# Nanobody design against a Lewinellaceae shikimate kinase

Target, shikimate kinase: MPEMEDKNTRIYLIGFMGCGKSYAGRHLAEAIGWSFLDLDRQIEQDAGRPISGIFAESGESAFRTMERSALHRTGELARTIISCGGGLPCFFDNMDWMNSRGITVFLNASVELLTERLSKDKGKRPLLKNLSGEELVAFIEGRLQERLPFYSQAGLRLDLNTGEETAWMQIQKALPVVMSKK

Starting nanobody (VHH): EVQLVESGGGLVQPGGSLRLSCAASGVTFSNASGGWFRQAPGKGREFVATHINNRYIYRTNYADSVKGRFTISRDNAGNSVYLQMNSLRAEDTAVYYCLFYYRRSDNPPSPKIYWGQGTQVTVSS

This is the structural model for those sequences.
């Protein structure tokens, strides 16, 4: 299919957990008439179990291999917004792969914003559920600093602050310019 | 072993210019991407600029706050990356860290990030 070879037919949303990738992705997809795919949910569906179970039973290396395979299958999709797990950009050649096959968008949330959002949901996330408030801030700061060099390779970066526009609106506004660069 | 040494920082008046250099040793620079981050007192490191060079893409990226004022460049012969900083503002005061992103072929392969020690830039009247 000719459209599957066009980089402008896929948008990959990346960023730290809690930055709002799925929310932004669903709203953007609705706004521009595209499909939305949550890659973590797809991995869980394919494996028949939650990601926490995959880690516990098979380890991180097995999960990252499954994650890369799931990412590569998105290359067959057209007019789709893909929400990527927070660690995905840091493994293999995944950033290079995404940048060659789609538009990458880094949703850059501050440590403060991430802490606020994650403190409300930490019981749902195995890595976070037993962390105190101070431990959570330290975890976010440390992990974000490790990952920023990978996230910063995205073709488009959005600084999420209490601005005038939501993330998906900012992406939609930027798309004509980004898509005109071949 | 890989080592990165920044230089070129200092004290400068608002509106002034500085050129930061980052010299790398122990890495083959021709296939590595480079960048600059900065850290103001009491804040985390923040993105400034990257120079991406890999088999798929070749481009530069800048933080919105520095676009049009800063330029990242590179000298493959000297294994160096540079940051030309023009029209400096007080808000640019920070320790500036260079980095190189070097991909290895481990299993699972993960790119290795090497950070420099930092160079202070102070913009003050």
């Amino acid at each position: 299919m000719p459209e599957m070879e066009d980089k402008n037919t896929r948008i990959y949303l990346i960023g730290f957990m809690g930055c709002g990738k799925s929310y932004a992705g669903r709203h953007l997809a609705e706004a521009i008439g595209w499909s939305f795919l949550d890659l973590d949910r797809q991995i869980e569906q394919d494996a028949g179990r939650p990601i926490s179970g995959i880690f516990a039973e098979s380890g991180e290396s097995a999960f990252r291999t499954m994650e890369r395979s799931a990412l590569h299958r998105t290359g067959e999709l057209a007019r789709t917004i893909i929400s990527c797990g927070g660690g995905l950009p840091c493994f293999f050649d995944n950033m290079d792969w995404m940048n060659s096959r789609g538009i990458t968008v880094f949703l850059n949330a501050s440590v403060e914003l991430l802490t606020e959002r994650l403190s409300k949901d930490k019981g749902k996330r195995p890595l976070l559920k037993n962390l105190s408030g101070e431990e959570l801030v330290a975890f976010i700061e440390g992990r974000l600093q490790e990952r920023l060099p990978f996230y910063s390779q995205a073709g488009l970066r959005l600084d999420l602050n209490t601005g005038e526009e939501t993330a998906w609106m900012q992406i939609q506004k930027a798309l004509p310019v980004v898509m005109s660069k071949k | 072993e890989v080592q990165l040494v920044e230089s070129g920082g200092g004290l400068v008046q608002p509106g002034g210019s500085l050129r930061l250099s980052c010299a790398a040793s122990g890495v083959t620079f021709s296939n590595a991407s480079g960048g600059w981050f900065r850290q103001a007192p009491g804040k985390g490191r923040e993105f400034v600029a990257t120079h991406i060079n890999n088999r798929y893409i070749y481009r530069t990226n800048y933080a919105d706050s520095v676009k049009g004022r800063f330029t990242i460049s590179r000298d493959n012969a000297g294994n160096s990356v540079y940051l030309q900083m023009n029209s400096l503002r007080a808000e640019d005061t920070a320790v500036y860290y260079c980095l190189f992103y070097y991909r290895r072929s481990d299993n699972p392969p993960s790119p290795k990030i090497y950070w420099g020690q930092g160079t202070q830039v102070t913009v003050s009247s």

The site centred on the target's helical stretch L148 to Q153 and a nearby loop carrying F91, F92 and D93, followed by D96. The binder's CDR3 spanned both parts, with support from CDR2 and the framework. Numbering is sequential along each chain and follows no antibody scheme.

Every structure here, and every gain, loss or lack of effect, was estimated by computation rather than measured. Each mutant was built from and compared with the best design so far, called the reference.

## 1. Y101K

Y101K replaced a CDR3 tyrosine that lay against target F150 and Q153. Predicted affinity was lower, and the starting design stayed the reference. The mutant could not be placed reliably on the target. A flexible, charged lysine was probably a poor substitute for a ring beside target F150.

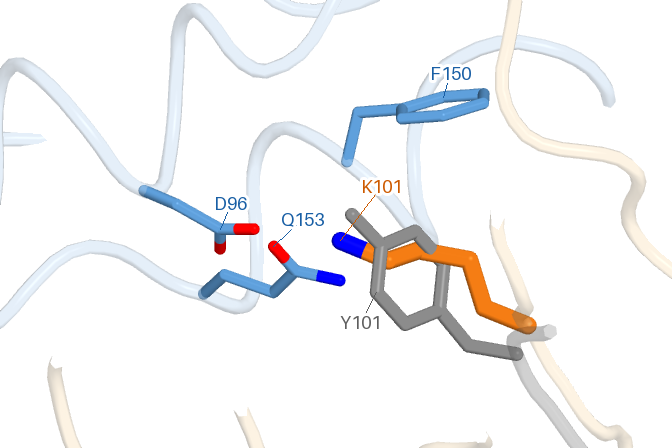
Y101K near target D96, F150 and Q153, with the old side chain gray, the new one orange and target residues blue. Throughout, dashed lines are the polar contacts of just the one model drawn; the description keeps to bonds found in a majority of the models.

## 2. Y56H, R104Y, S105P, S110E

In CDR2, Y56H altered a residue resting on target D96 and S100. In CDR3, R104Y and S105P replaced residues without stable contacts, and S110E one that grazed target C90, F91 and F92. The combination was predicted to be helpful and became the reference.

Binder E110 formed a salt bridge with target R147 and lay against C90 and F91, though near the target's like-charged E60 and E146. Binder P105 met target D93, binder Y104 brushed target F92, and binder H56 had no lasting partner. The new charge pair or a proline-stiffened loop may have helped, but neither was tested alone.

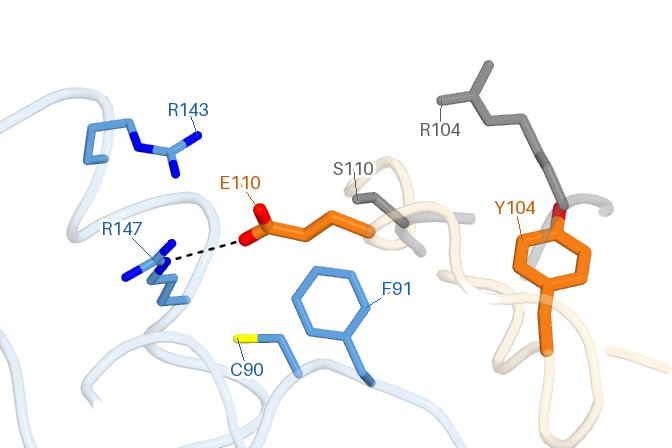
S110E and R104Y with target C90, F91, R143 and R147, the old binder laid onto the new pose.

## 3. R55S, P109L

R55S removed a CDR2 charge that had no steady partner, and P109L replaced a CDR3 proline in light contact with target F91. This mutant was a better predicted binder, and both changes were kept. Binder S55 remained free and L109 only skimmed target F91, so the contacts did not explain the gain.

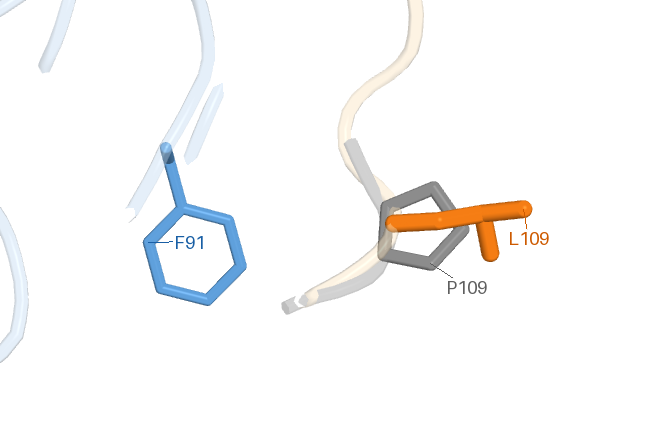
P109L beside target F91.

## 4. Y104W, L109H, P111I, I113M

Within CDR3, Y104W and L109H altered light contacts with target F92 and F91, respectively. P111I replaced a proline on target F150, and I113M an isoleucine on target E146, P149 and F150. Predicted affinity was far lower, and the changes were dropped. No dependable pose emerged. Disturbed packing around target F150 was plausible, although no single change could be blamed.

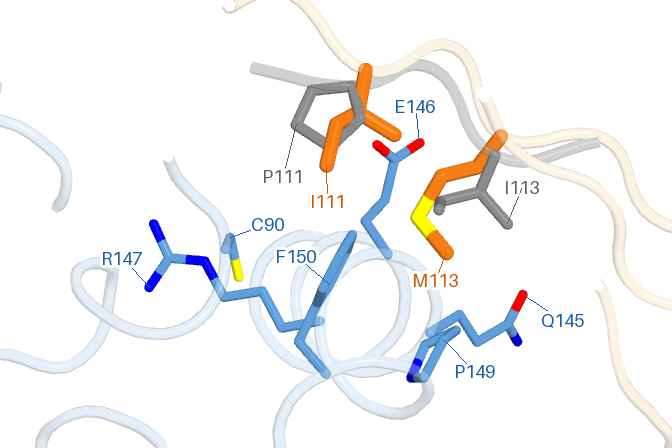
I113M and P111I laid onto the earlier pose, with target C90, E146, P149 and F150.

## 5. R103I

R103I replaced a CDR3 arginine that loosely touched target F92, D93, M95, F150 and Q153. The change was predicted to be very harmful, so arginine stayed. The mutant's placement was uncertain. A long, positive side chain probably suited the acidic surroundings of target D93 and D96 in a way that a short, branched hydrocarbon could not.

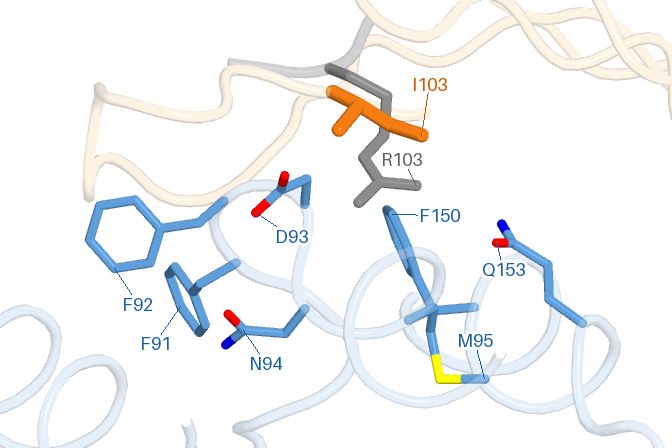
R103I with target F92, D93, M95, F150 and Q153.

## 6. I113K

I113K put a charge where the binder's isoleucine had rested on target E146, P149 and F150. The result was a far poorer predicted binder, which was discarded. It had no trustworthy pose. Any attraction to target E146 apparently failed to repay the cost of bringing lysine onto the nonpolar rings of P149 and F150.

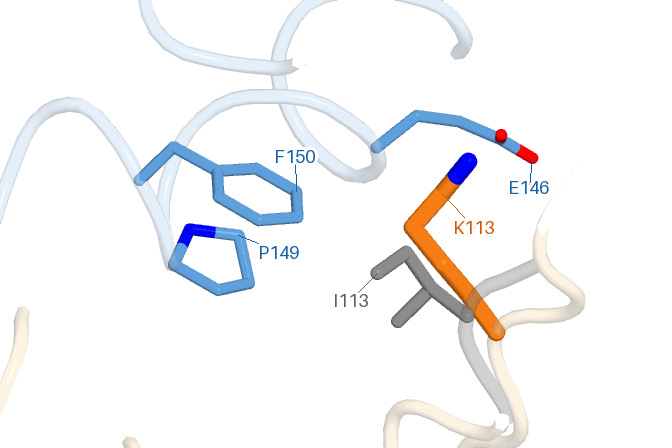
I113K laid onto the earlier pose, with target E146, P149 and F150.

## 7. I113V

I113V shortened the same CDR3 side chain, on target E146, P149 and F150, by one carbon. Predicted affinity was much higher, making this the reference.

Binder V113 still lay against target E146 and P149, but no longer F150. Binder P111 gained contact with target C90, while framework N61 lost a hydrogen bond to the backbone of target S152. The smaller branched side chain may have let CDR3 settle more comfortably while keeping the contact nonpolar.

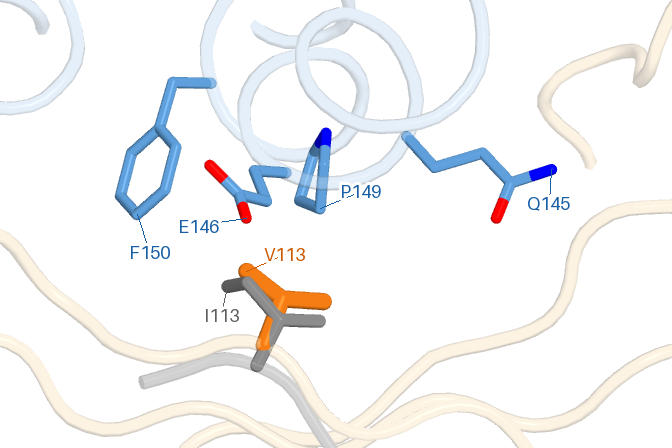
I113V with target Q145, E146, P149 and F150.

## 8. H56Y

H56Y restored the original CDR2 tyrosine in place of a histidine without stable target contact. It was predicted to be harmless but offered no gain, and histidine was retained. The tyrosine found no partner either, suggesting that this position now lay outside the interface.

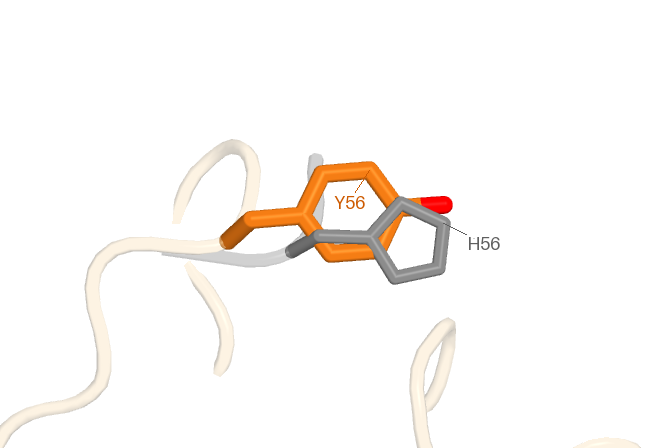
H56Y, with no target residue close enough to draw.

## 9. I52L, Y104S, P105S, V113F

I52L reshaped the CDR2 contact with target Q153. Y104S and P105S replaced residues that grazed target F92, the proline also reaching target R68 and D93. V113F enlarged the residue on target E146 and P149. Together they were predicted to be very harmful, and none was kept. The binding geometry was unresolved. Phenylalanine may have crowded a place suited to valine, though the other changes could also have contributed.

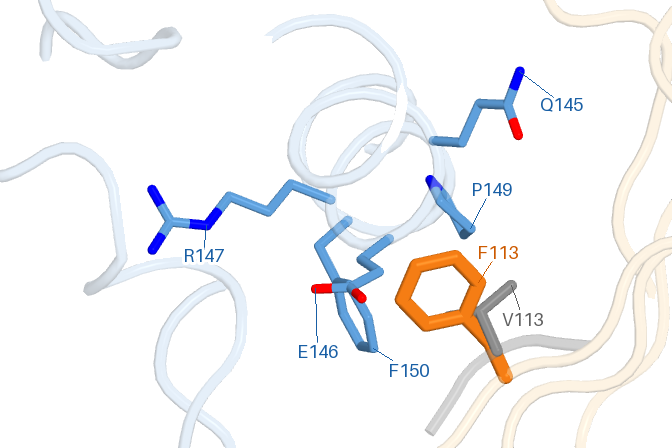
V113F laid onto the earlier pose, with target E146, P149 and F150.

## 10. I52L, Y104F, P105G, E110D

I52L, at target Q153, was now combined with Y104F and P105G, both at the fringe of target F92. E110D shortened a glutamate that touched target F91 and, in this reference, paired with target R143. Predicted affinity was far lower, leaving the reference unchanged. No convincing complex was obtained. Aspartate may have fallen short of the arginine, or glycine loosened the loop, but these effects were not separated.

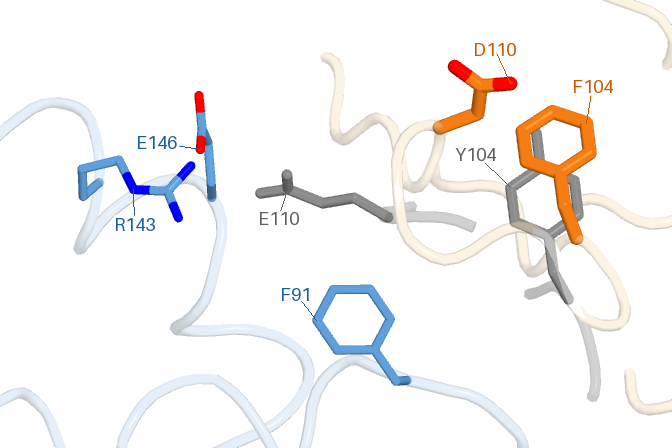
E110D and Y104F laid onto the earlier pose, with target F91, R143 and E146.

## 11. P111L

P111L replaced the CDR3 proline seated against target C90 and F150. This alone gave a far poorer predicted binder, and proline stayed. Leucine's contacts could not be assigned with confidence. Because both residues are nonpolar, proline's compact shape or backbone restraint was probably what mattered.

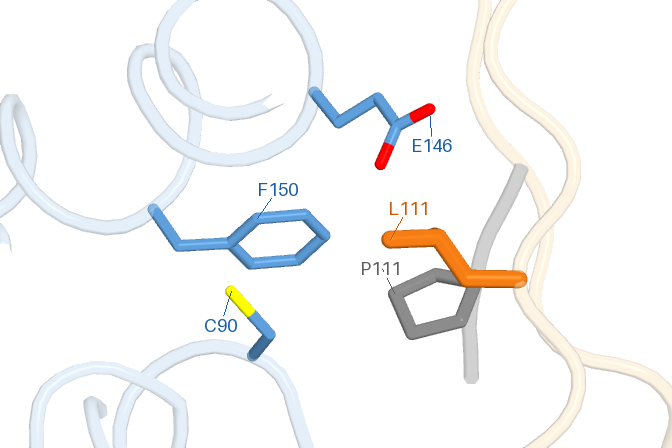
P111L laid onto the earlier pose, with target C90, E146 and F150.

## 12. Y104R

Y104R returned the starting arginine to a CDR3 position that brushed target F92. Predicted affinity was about the same, and tyrosine was retained.

Arginine made a similarly faint contact. Binder E110 gained a salt bridge to target R147 and binder W115 met target P149, while binder P111 lost target C90. With both this reversal and H56Y neutral, the second mutant's gain more likely came from S105P, S110E or both.

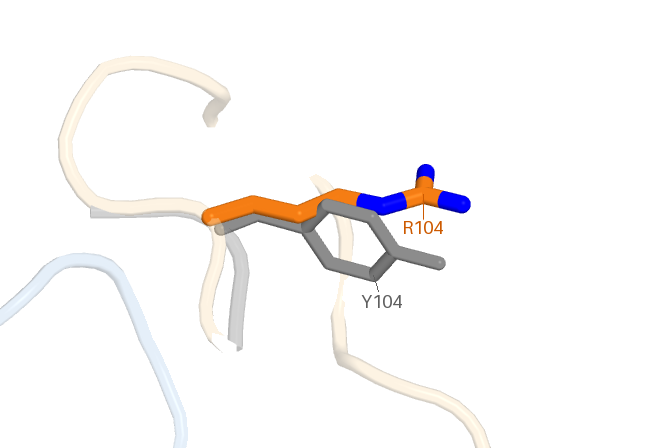
Y104R, with no target residue near enough to be drawn.

## 13. I52N, D106I

I52N made the CDR2 residue on target Q153 polar, and D106I made a CDR3 residue grazing target F92 nonpolar. The pair was predicted to be very harmful and was dropped.

Binder N52 hydrogen-bonded to target Q153, binder I106 had no steady contact, and binder P111 gained target F91. The new bond may not have repaid the lost packing and the cost of stripping water from asparagine. Alternatively, the loop may have needed its aspartate.

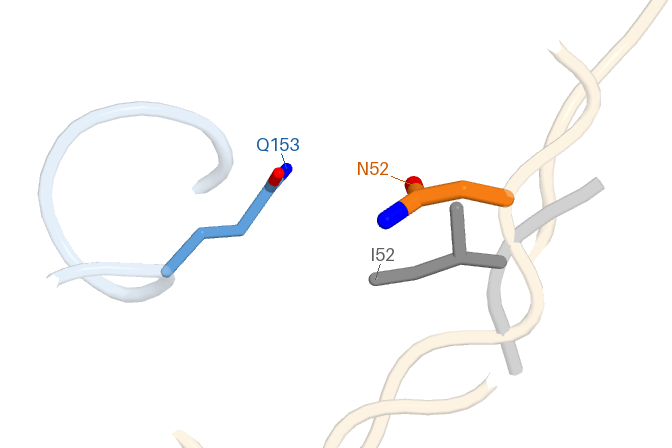
I52N beside target Q153.

## 14. N107W

N107W placed a large aromatic group where a CDR3 asparagine lightly touched target F92. Predicted affinity was essentially unchanged, and so the reference stood. Binder V113 gained a backbone hydrogen bond to target E146, but tryptophan itself still only skimmed target F92. Its extra surface apparently went unused.

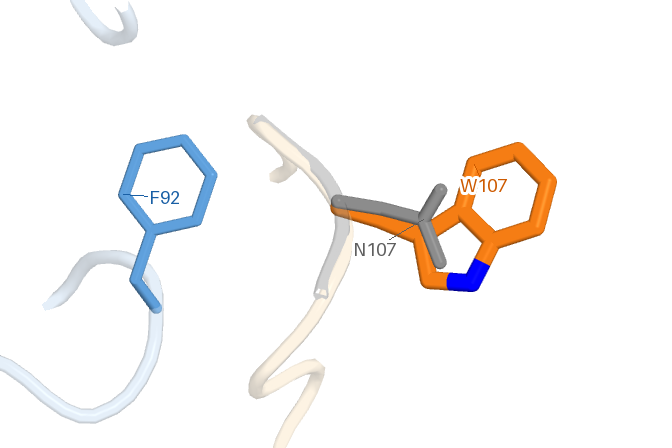
N107W beside target F92.

## 15. I52T, Y101F, P108V, P111M

I52T altered the contact with target Q153. Y101F removed the hydroxyl from a tyrosine that lay on target P149 and F150 and hydrogen-bonded to Q153. P108V replaced a proline on target S61 and F92, and P111M one on target C90 and F150. This was a much poorer predicted binder and was not carried forward. No reliable pose was found. Losing binder P111 might have sufficed, given P111L, but all four changes struck contact residues.

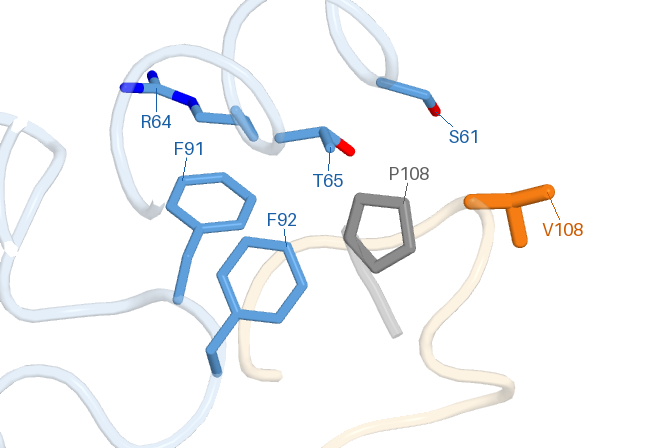
P108V laid onto the earlier pose, with target S61, R64, T65, F91 and F92.

## 16. Y101S, V113L

Y101S removed the ring that met target P149, F150 and Q153, while V113L lengthened the side chain on target E146 and P149. Predicted affinity was much lower, and neither change was kept. The arrangement of the complex was uncertain. Both changes plausibly spoiled the fit around target P149, one leaving a gap and the other adding bulk.

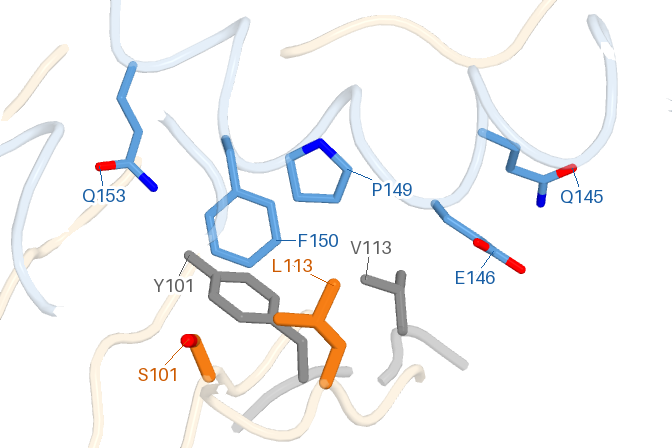
V113L and Y101S with target Q145, E146, P149, F150 and Q153.

## 17. N107M

N107M put a flexible, nonpolar side chain in place of the asparagine at the edge of target F92. It was predicted to be helpful and entered the reference.

Methionine touched target F92 only lightly. Binder E110 gained a salt bridge to target R147, and binder V113 a backbone hydrogen bond to target E146. A subtle loop adjustment may have been responsible, but each bond had also appeared in a neutral mutant, so neither alone explained the gain.

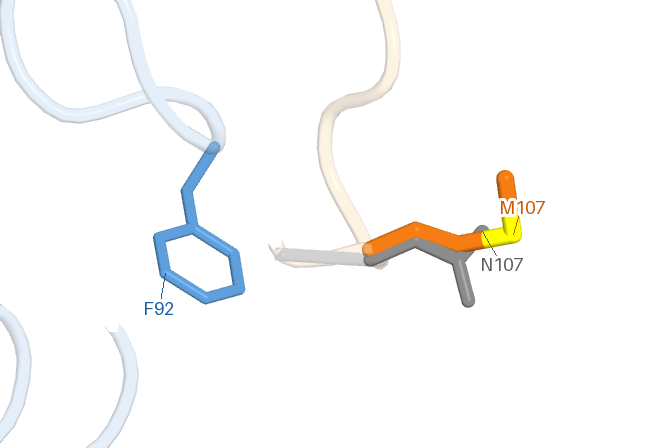
N107M beside target F92.

## The final design and what the target favored

Best design overall: EVQLVESGGGLVQPGGSLRLSCAASGVTFSNASGGWFRQAPGKGREFVATHINNSHIYRTNYADSVKGRFTISRDNAGNSVYLQMNSLRAEDTAVYYCLFYYRYPDMPLEPKVYWGQGTQVTVSS

It carried R55S, Y56H, R104Y, S105P, N107M, P109L, S110E and I113V. Its predicted affinity was far higher than the starting design's, and its interface was modelled with confidence.

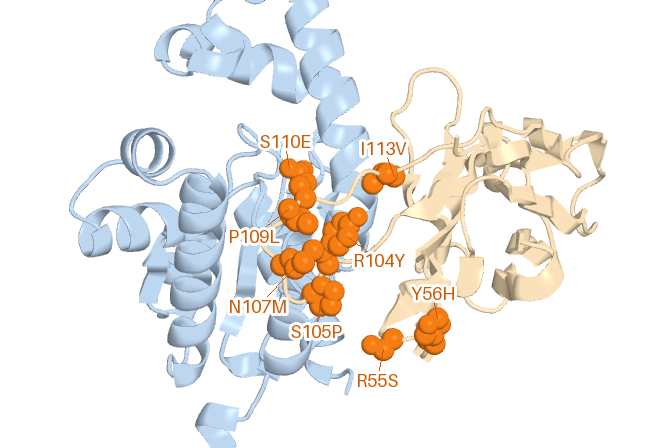
The whole final complex, with the target pale blue, the binder pale orange and side chains that differ from the start as orange spheres.

The predictions favored a close nonpolar fit around target P149 and F150. On the binder, this meant an aromatic Y101 that also hydrogen-bonded to target Q153, a compact P111 against target C90 and F150, and a small, branched V113. Binder F37, F47, I52, L99 and W115 covered more of the same helical stretch, and binder P108 lay on target S61 and F92.

Complementary charges surrounded this core. Binder E110 paired with target R143 and R147, binder R59 and R103 with target D96, and binder K112 with target E146. Of these, only R103 was tested alone. Binder positions 56, 104 and 107 tolerated the substitutions tried singly, with methionine preferred at 107.

The predictions argued against lysine at binder positions 101 or 113, leucine in place of P111 and isoleucine in place of R103. Methionine, leucine or phenylalanine at 113, aspartate at 110 and replacements for I52 also looked unfavorable, though only in combination with other changes.